Mutational series of a minibinder against a hemerythrin-like domain-containing protein

The binder covers a mostly helical surface of a hemerythrin-like domain-containing protein from Betaproteobacteria. On this surface an exposed tryptophan lies between a basic patch and a run of acidic residues, with a largely hydrophobic strip alongside. The 82-residue binder meets it mainly through helices 1 and 2. All structures, and every gain, loss or lack of change described here, are computed estimates rather than measurements.

Target sequence: MAASSGTKARPARAPAPPVPPFEALDRTHARVIEVLGQFDRLLAHIDENGADEVARGSAAEILEFFNGHARQHHSDEERFVFPQLLAKGDAELVQSIKRLQQDHGWLEEDWLELAPQIEAIAEGYNWYDLVMLRHALPVFTALYYEHIGLEESLVYPAARRHHASLEEGAKSRG

Starting binder sequence: YRRRVVRFLERRLERILEDYRRYRDETGDTATALALARDDFRRFFRAAKAVDPEFARYVFGRFVERLPPELKRHFEEVMRRV

Predicted complex (target, then binder):
């Protein structure tokens, strides 16, 4: 059975590199910034009103975003943006991308420290630690902003140029 | 009480050290590993200092005291400049 599929050479013709989903990537960056602001407003809301139903709903939205969408965004960059730049980029670009790869791990780990506190708020428990959240959130926010800034100022423009170059090459050959 | 804040800061500091060692060991490129770690420490210290400068100096200073001499020298310089 499997032997006859020895010529199940689905010859992996080198497929054209997928075009990064730049519009979706940009939208997620805007969403991260919005959700970080929502997080800050949640803490202020709790100061004014306590952890009421509005606070619970807001915490649930923040939790869903960082548990899912933010993590998927990092994966999309690592799948669609970074690999070709690592192969073709100059030393400065390659070093910056390696920093961004490390940043993804750090931001996700930072979130894992925050998430139980936010989950407690979302579920209506009273054991969350506002002192910790108020100290950690500005640090988390600053690091995320710097991370996004590097992606948008250096890496995304390089990725767009790279894919524009590939399209010009394909047209010339074909 | 600040136990969770200390843990939050120290965990990330330990991660910077772990990533430095991993990169150095996997690639053999110690110069790049150091440059990445120094830059990450600088960014993290600046962010933490903006929130609470005396507490940041305390937590980061304790961490730096137990580093290997080559990293200690560089991270002490970052703390003086930032």
């Amino acid at each position: 059975m499997a032997a006859s599929s020895g010529t199940k050479a689905r010859p992996a013709r080198a497929p054209a590199p997928p075009v990064p989903p730049f519009e979706a990537l940009d939208r997620t960056h805007a969403r991260v910034i919005e959700v970080l602001g929502q997080f800050d407003r949640l803490l202020a809301h709790i100061d004014e009103n306590g952890a009421d139903e509005v606070a619970r709903g807001s915490a649930a939205e923040i939790l869903e975003f960082f548990n899912g969408h933010a993590r998927q965004h990092h994966s999309d960059e690592e799948r669609f943006v970074f690999p070709q730049l690592l192969a073709k980029g100059d030393a400065e670009l390659v070093q910056s991308i390696k920093r961004l790869q490390q940043d993804h791990g750090w931001l996700e780990e930072d979130w894992l420290e925050l998430a139980p506190q936010i989950e407690a708020i979302a579920e209506g428990y009273n054991w969350y630690d506002l002192v910790m959240l108020r100290h950690a959130l500005p640090v988390f926010t600053a690091l995320y902003y710097e991370h996004i800034g590097l992606e948008e100022s250096l890496v995304y423009p390089a990725a767009r140029r790279h894919h524009a170059s590939l399209e010009e090459g394909a047209k010339s050959r074909g | 009480y600040r136990r969770r804040v200390v843990r939050f800061l120290e965990r990330r500091l330990e991660r910077i050290l772990e990533d430095y060692r991993r990169y150095r060991d996997e690639t053999g490129d110690t110069a790049t590993a150091l440059a990445l770690a120094r830059d990450d420490f600088r960014r993290f210290f600046r962010a933490a200092k903006a929130v609470d400068p005396e507490f940041a100096r305390y937590v980061f200073g304790r961490f730096v005291e137990r580093l290997p001499p080559e990293l200690k020298r560089h991270f002490e310089e970052v703390m003086r400049r930032v």

Step 1. R4G removes a helix 1 side chain that, in the starting design, forms a salt bridge with target Asp129 and rests against Met132. Predicted binding is improved, and the variant becomes the best design so far. Gly4 only grazes these residues, while binder Phe8 gains target Leu114 and binder Ile16 loses target Trp106. The arginine may cost more to accommodate than its salt bridge returns, although the contacts do not establish why.

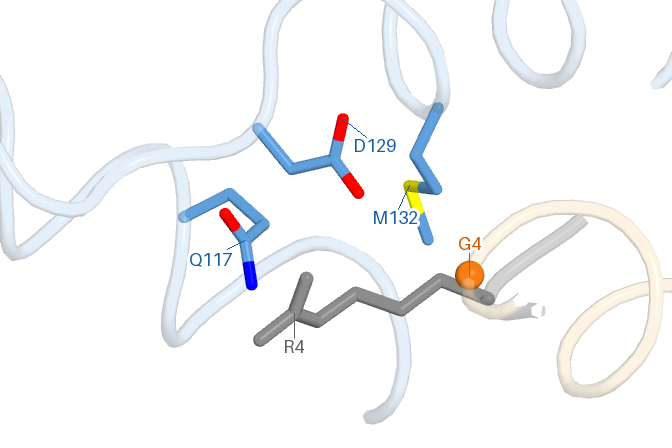
R4G, with the old side chain in gray, the new residue in orange, and target Gln117, Asp129 and Met132 in blue. Only one of the repeated predictions is pictured each time, with dashes for its possible hydrogen bonds; the text goes by what most predictions agree on, which may be fewer bonds.

Step 2. R2H, in the N-terminal loop, is combined with F55V in helix 3. Neither old residue touches the target consistently in the best design so far. The pair is predicted to be beneficial and is carried forward. His2 hydrogen-bonds to target Asp129 and lies against Val131, whereas Val55 only brushes target His135. Binder Leu36 gains target Gln102, and binder Val5 and Phe44 lose target Met132 and Leu143, respectively. The new hydrogen bond plausibly helps, but neither mutation is tested alone.

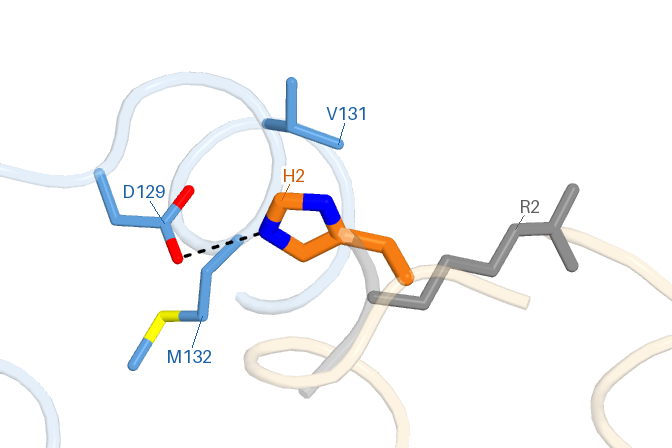
R2H beside target Asp129, Val131 and Met132.

Step 3. F8V shrinks a helix 1 residue whose ring spans target Glu113, Leu114, Met132, Ala136 and Val139. Predicted binding is unchanged, and Phe8 stays. Valine reaches only Glu113 and Met132. Elsewhere, binder Leu36 loses target Gln102, and binder Asp40 no longer lies near the like-charged target Asp103. Relief of that repulsion may offset the lost packing, or the ring may contribute less than its contacts suggest.

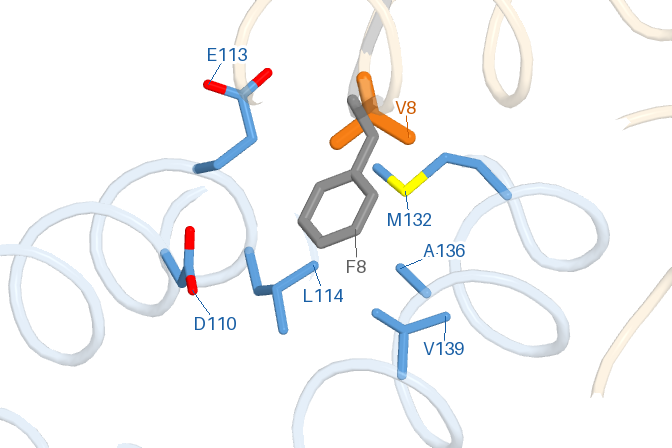
F8V among target Asp110, Glu113, Leu114, Met132, Ala136 and Val139.

Step 4. D40M replaces a helix 2 aspartate that touches target Trp106 and sits close to Asp103. The mutation is predicted to be neutral and is not retained. Methionine keeps the tryptophan contact and ends the pairing of negative charges, so removing the charge seems insufficient in itself.

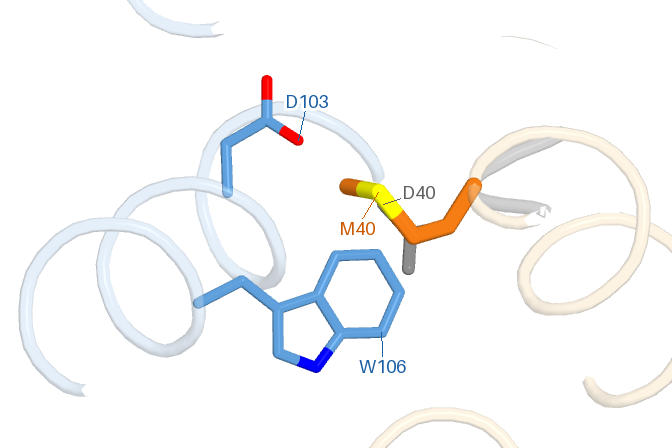
D40M with target Asp103 and Trp106.

Step 5. R43N alters a helix 2 arginine that forms a salt bridge with target Asp103 and contacts both Glu146 and the like-charged Arg99. With predicted binding unchanged, the best design so far stands. Asn43 makes only glancing contact with target Arg99, Leu143 and Glu146, and binder Phe8 and Arg15 lose target Leu114 and Trp106, respectively. Attraction and repulsion disappear together and may roughly cancel.

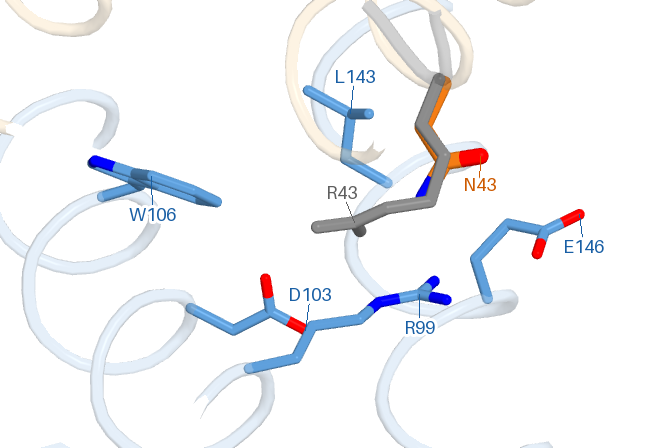
R43N near target Arg99, Asp103, Trp106, Leu143 and Glu146.

Step 6. R15P and F44H are introduced together. Arg15, in helix 1, lies against target Trp106 and forms a salt bridge with Glu109; Phe44, in helix 2, touches target Val139. The predicted effect is neutral, and neither is kept. Pro15 scarcely reaches Trp106, while His44 meets target Trp106 and Leu143. Binder Asp19 gains target Gln102, but binder Arg12 loses target Trp106 and binder Leu36 loses target Arg99 and Gln102. Proline usually destabilizes a helix, and the contacts do not explain its tolerance here.

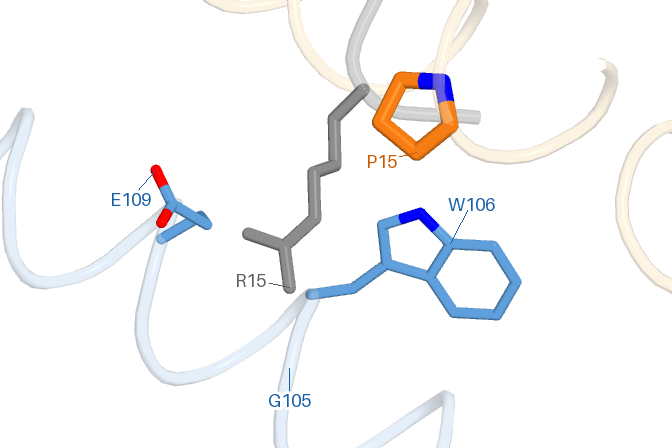
R15P with target Gly105, Trp106 and Glu109.

Step 7. D19E lengthens a helix 1 side chain that hydrogen-bonds to target Trp106. This leaves predicted binding unchanged, so Asp19 remains. Glutamate hydrogen-bonds to target Gln102 instead, still touching Trp106, which now bonds to binder Asp40. Binder Phe44 and Val55 pick up target Leu143 and His135, respectively. The rearranged network appears to be worth about as much as the original.

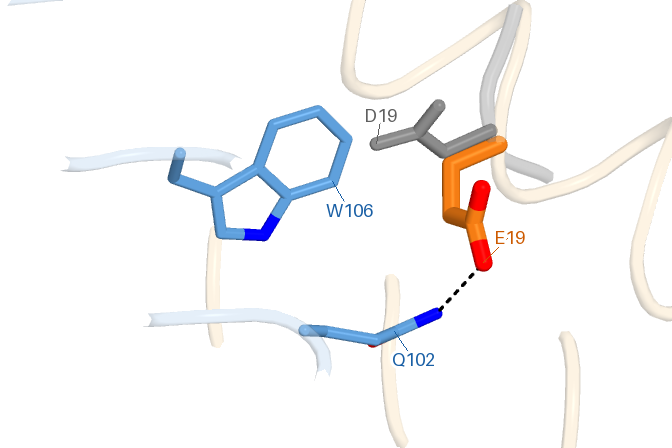
D19E beside target Gln102 and Trp106.

Step 8. R43E reverses the charge of the arginine that pairs with target Asp103 and touches Arg99 and Glu146. The reversal is predicted to be neutral and is set aside. Glu43 lies against the like-charged Glu146, binder Asp39 loses its salt bridge to Arg99, and binder Phe44 gains target Leu143. Because this patch carries both charges, it may have little preference for either.

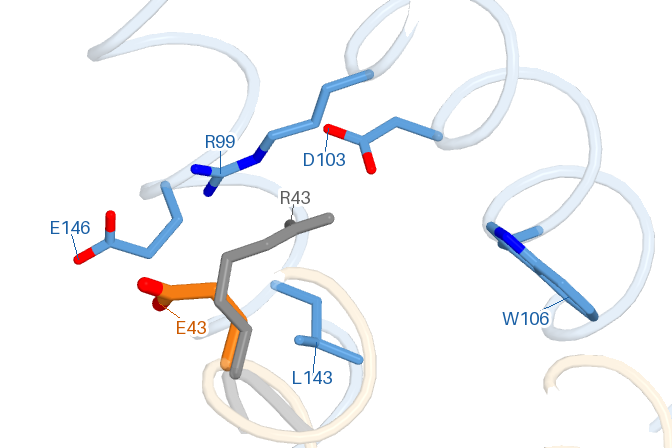
R43E near target Arg99, Asp103, Trp106, Leu143 and Glu146.

Step 9. D40G removes the acidic side chain that sits against target Trp106 and near Asp103. Predicted binding is improved, and the mutation joins the best design so far. Gly40 has little contact with Trp106; binder Phe44 gains target Leu143, and binder Ala47 loses target Val139. Since methionine also removes the charge without a predicted gain, the likelier explanation is that extra room lets helix 2 settle around the tryptophan, despite glycine's low helix propensity.

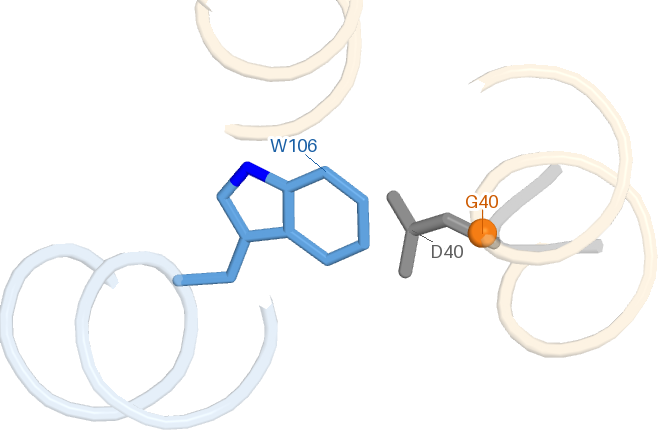
D40G next to target Trp106.

Step 10. G4H is paired with D39E. Gly4 hardly reaches target Asp129 and Met132, and Asp39, in helix 2, forms a salt bridge with target Arg99. Together they are predicted to be neutral and are not adopted. His4 hydrogen-bonds to Asp129 and contacts Met132, while Glu39 touches Arg99 without the bridge. Binder Arg43 loses its bridge to target Asp103, and binder Val5 loses target Val131. A gain at one site could be masking a loss at the other.

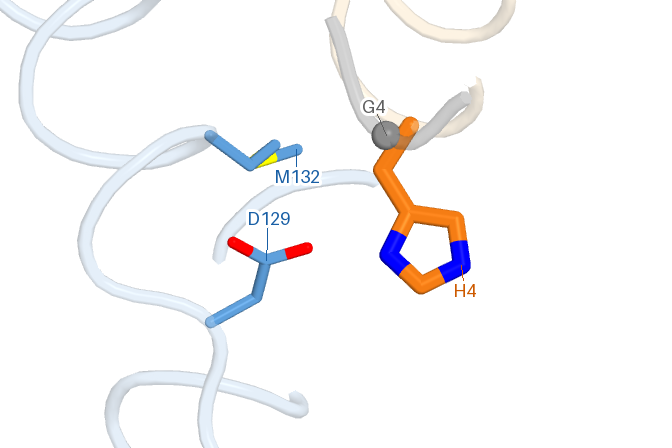
G4H with target Asp129 and Met132.

Step 11. R15E puts an acid in place of the arginine that rests on target Trp106 and pairs with Glu109. Predicted binding is unchanged, and Arg15 is retained. Glu15 loses the tryptophan and sits against Glu109 despite their shared charge. Solvent may screen this pair, which would fit the tolerance of proline in step 6.

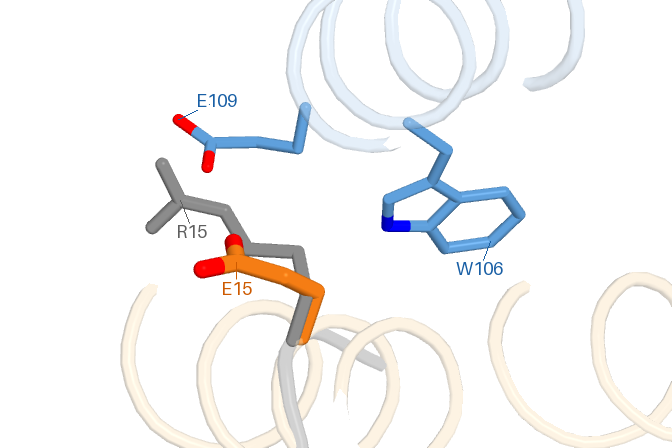
R15E beside target Trp106 and Glu109.

Step 12. I16F and A47V enlarge two hydrophobic residues: Ile16 in helix 1, which touches target Trp106, and Ala47 in helix 2, which touches target Leu143. The combination is predicted to be deleterious and is discarded. Phe16 still meets Trp106, and Val47 reaches target Val139 and Ala142 as well as Leu143. However, binder Asp39 and Arg43 lose their packing against target Arg99 and Glu146, respectively. Added bulk may displace helix 2, although either mutation could be responsible.

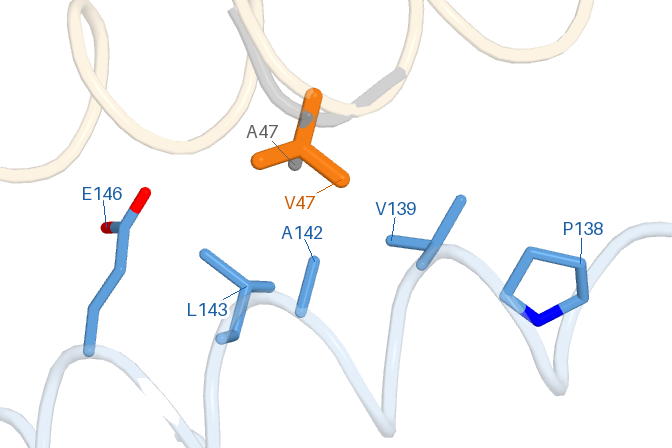
A47V among target Pro138, Val139, Ala142, Leu143 and Glu146.

Step 13. R7Q removes the charge from a helix 1 residue that forms a salt bridge with target Glu113. No change in binding is predicted, and Arg7 stays. Gln7 makes no lasting contact with the target. The bridge may be dispensable because binder Arg11 also pairs with Glu113.

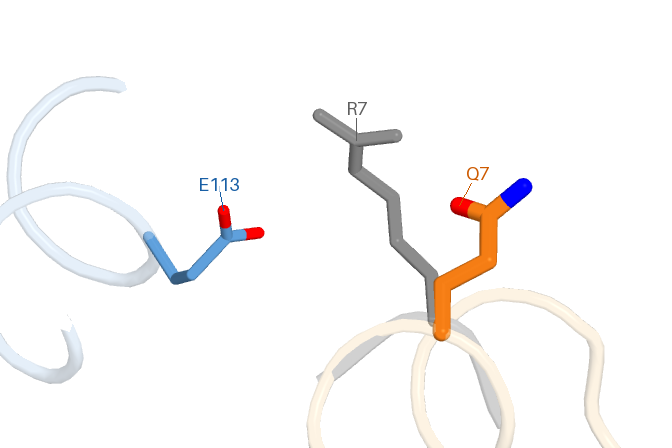
R7Q with target Glu113.

Step 14. R12V and D39Y each replace a charged residue. Arg12, in helix 1, pairs with target Asp110 and touches Trp106, and Asp39 pairs with target Arg99. The double mutation is predicted to be neutral and is not carried forward. Val12 contacts Asp110, while Tyr39 lies across target Arg99, Asp103 and Trp106 and hydrogen-bonds to Asp103. Binder Arg7 loses its bridge to target Glu113, and binder Phe8 loses Asp110. The tyrosine may compensate for the lost ion pairs.

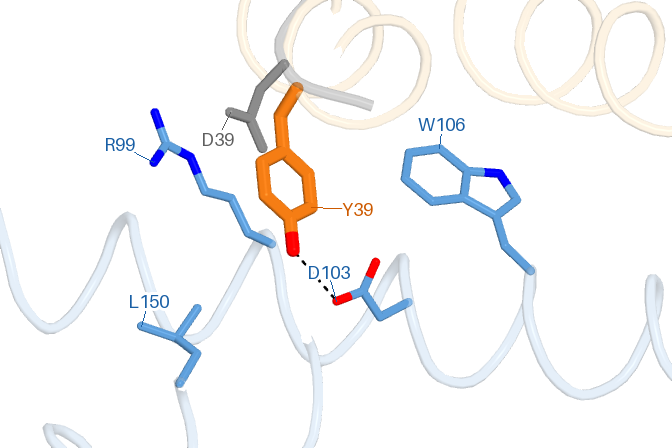
D39Y near target Arg99, Asp103, Trp106 and Leu150.

Step 15. D19S shortens the side chain that hydrogen-bonds to target Trp106. Predicted binding is unchanged, leaving the best design so far in place. Serine hydrogen-bonds to both target Trp106 and Gln102, while binder Leu36 and Asp39 lose packing against target Gln102 and Arg99, respectively. Taken with step 7, this suggests that several polar side chains serve equally well here.

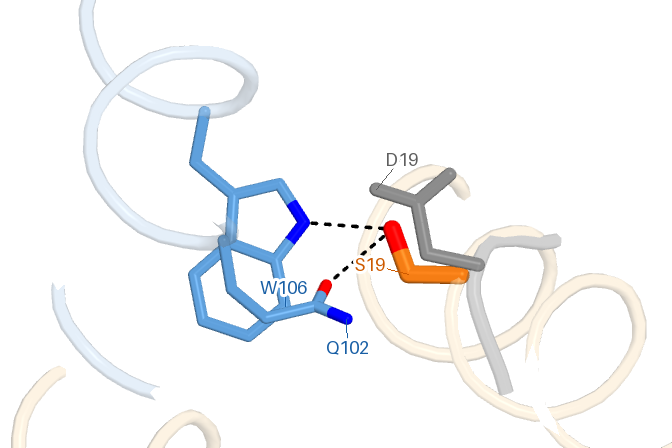
D19S beside target Gln102 and Trp106.

The best design overall is that of step 9, carrying R2H, R4G, D40G and F55V. Its predicted binding is greatly improved over the start, and its interface is modelled with confidence.

Final binder sequence: YHRGVVRFLERRLERILEDYRRYRDETGDTATALALARDGFRRFFRAAKAVDPEVARYVFGRFVERLPPELKRHFEEVMRRV

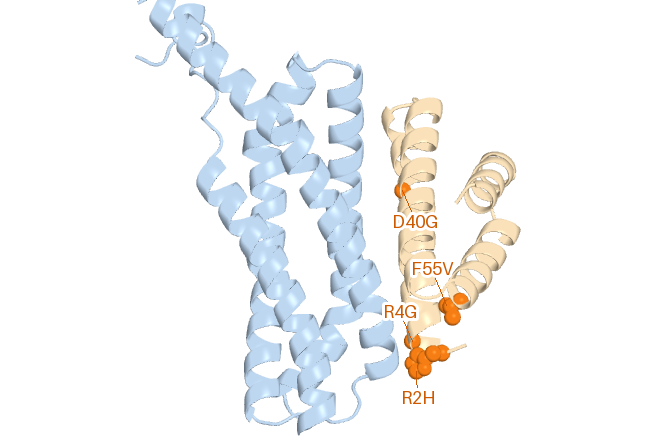
The final complex, with the target in pale blue, the binder in pale orange and the side chains that differ from the start as orange spheres.

The predictions favor a binder that surrounds target Trp106 without crowding it. Binder Arg12, Arg15, Ile16 and a polar residue at 19 contact the tryptophan, and glycine at 40 does better than aspartate or methionine. Nonpolar binder residues Val5, Phe8, Phe44, Ala47 and Val51 cover the target strip from Val131 to Leu143, although valine suffices at 8. Near target Asp129, glycine is preferred to arginine at binder position 4, and His2 is favored as tested, together with Val55. Binder positions 7, 11, 12, 15, 39 and 43 supply salt bridges, but those at 7, 15 and 43 can each be given up at no predicted cost. The change to avoid is enlarging positions 16 and 47 together, which extends hydrophobic contact yet reduces predicted binding.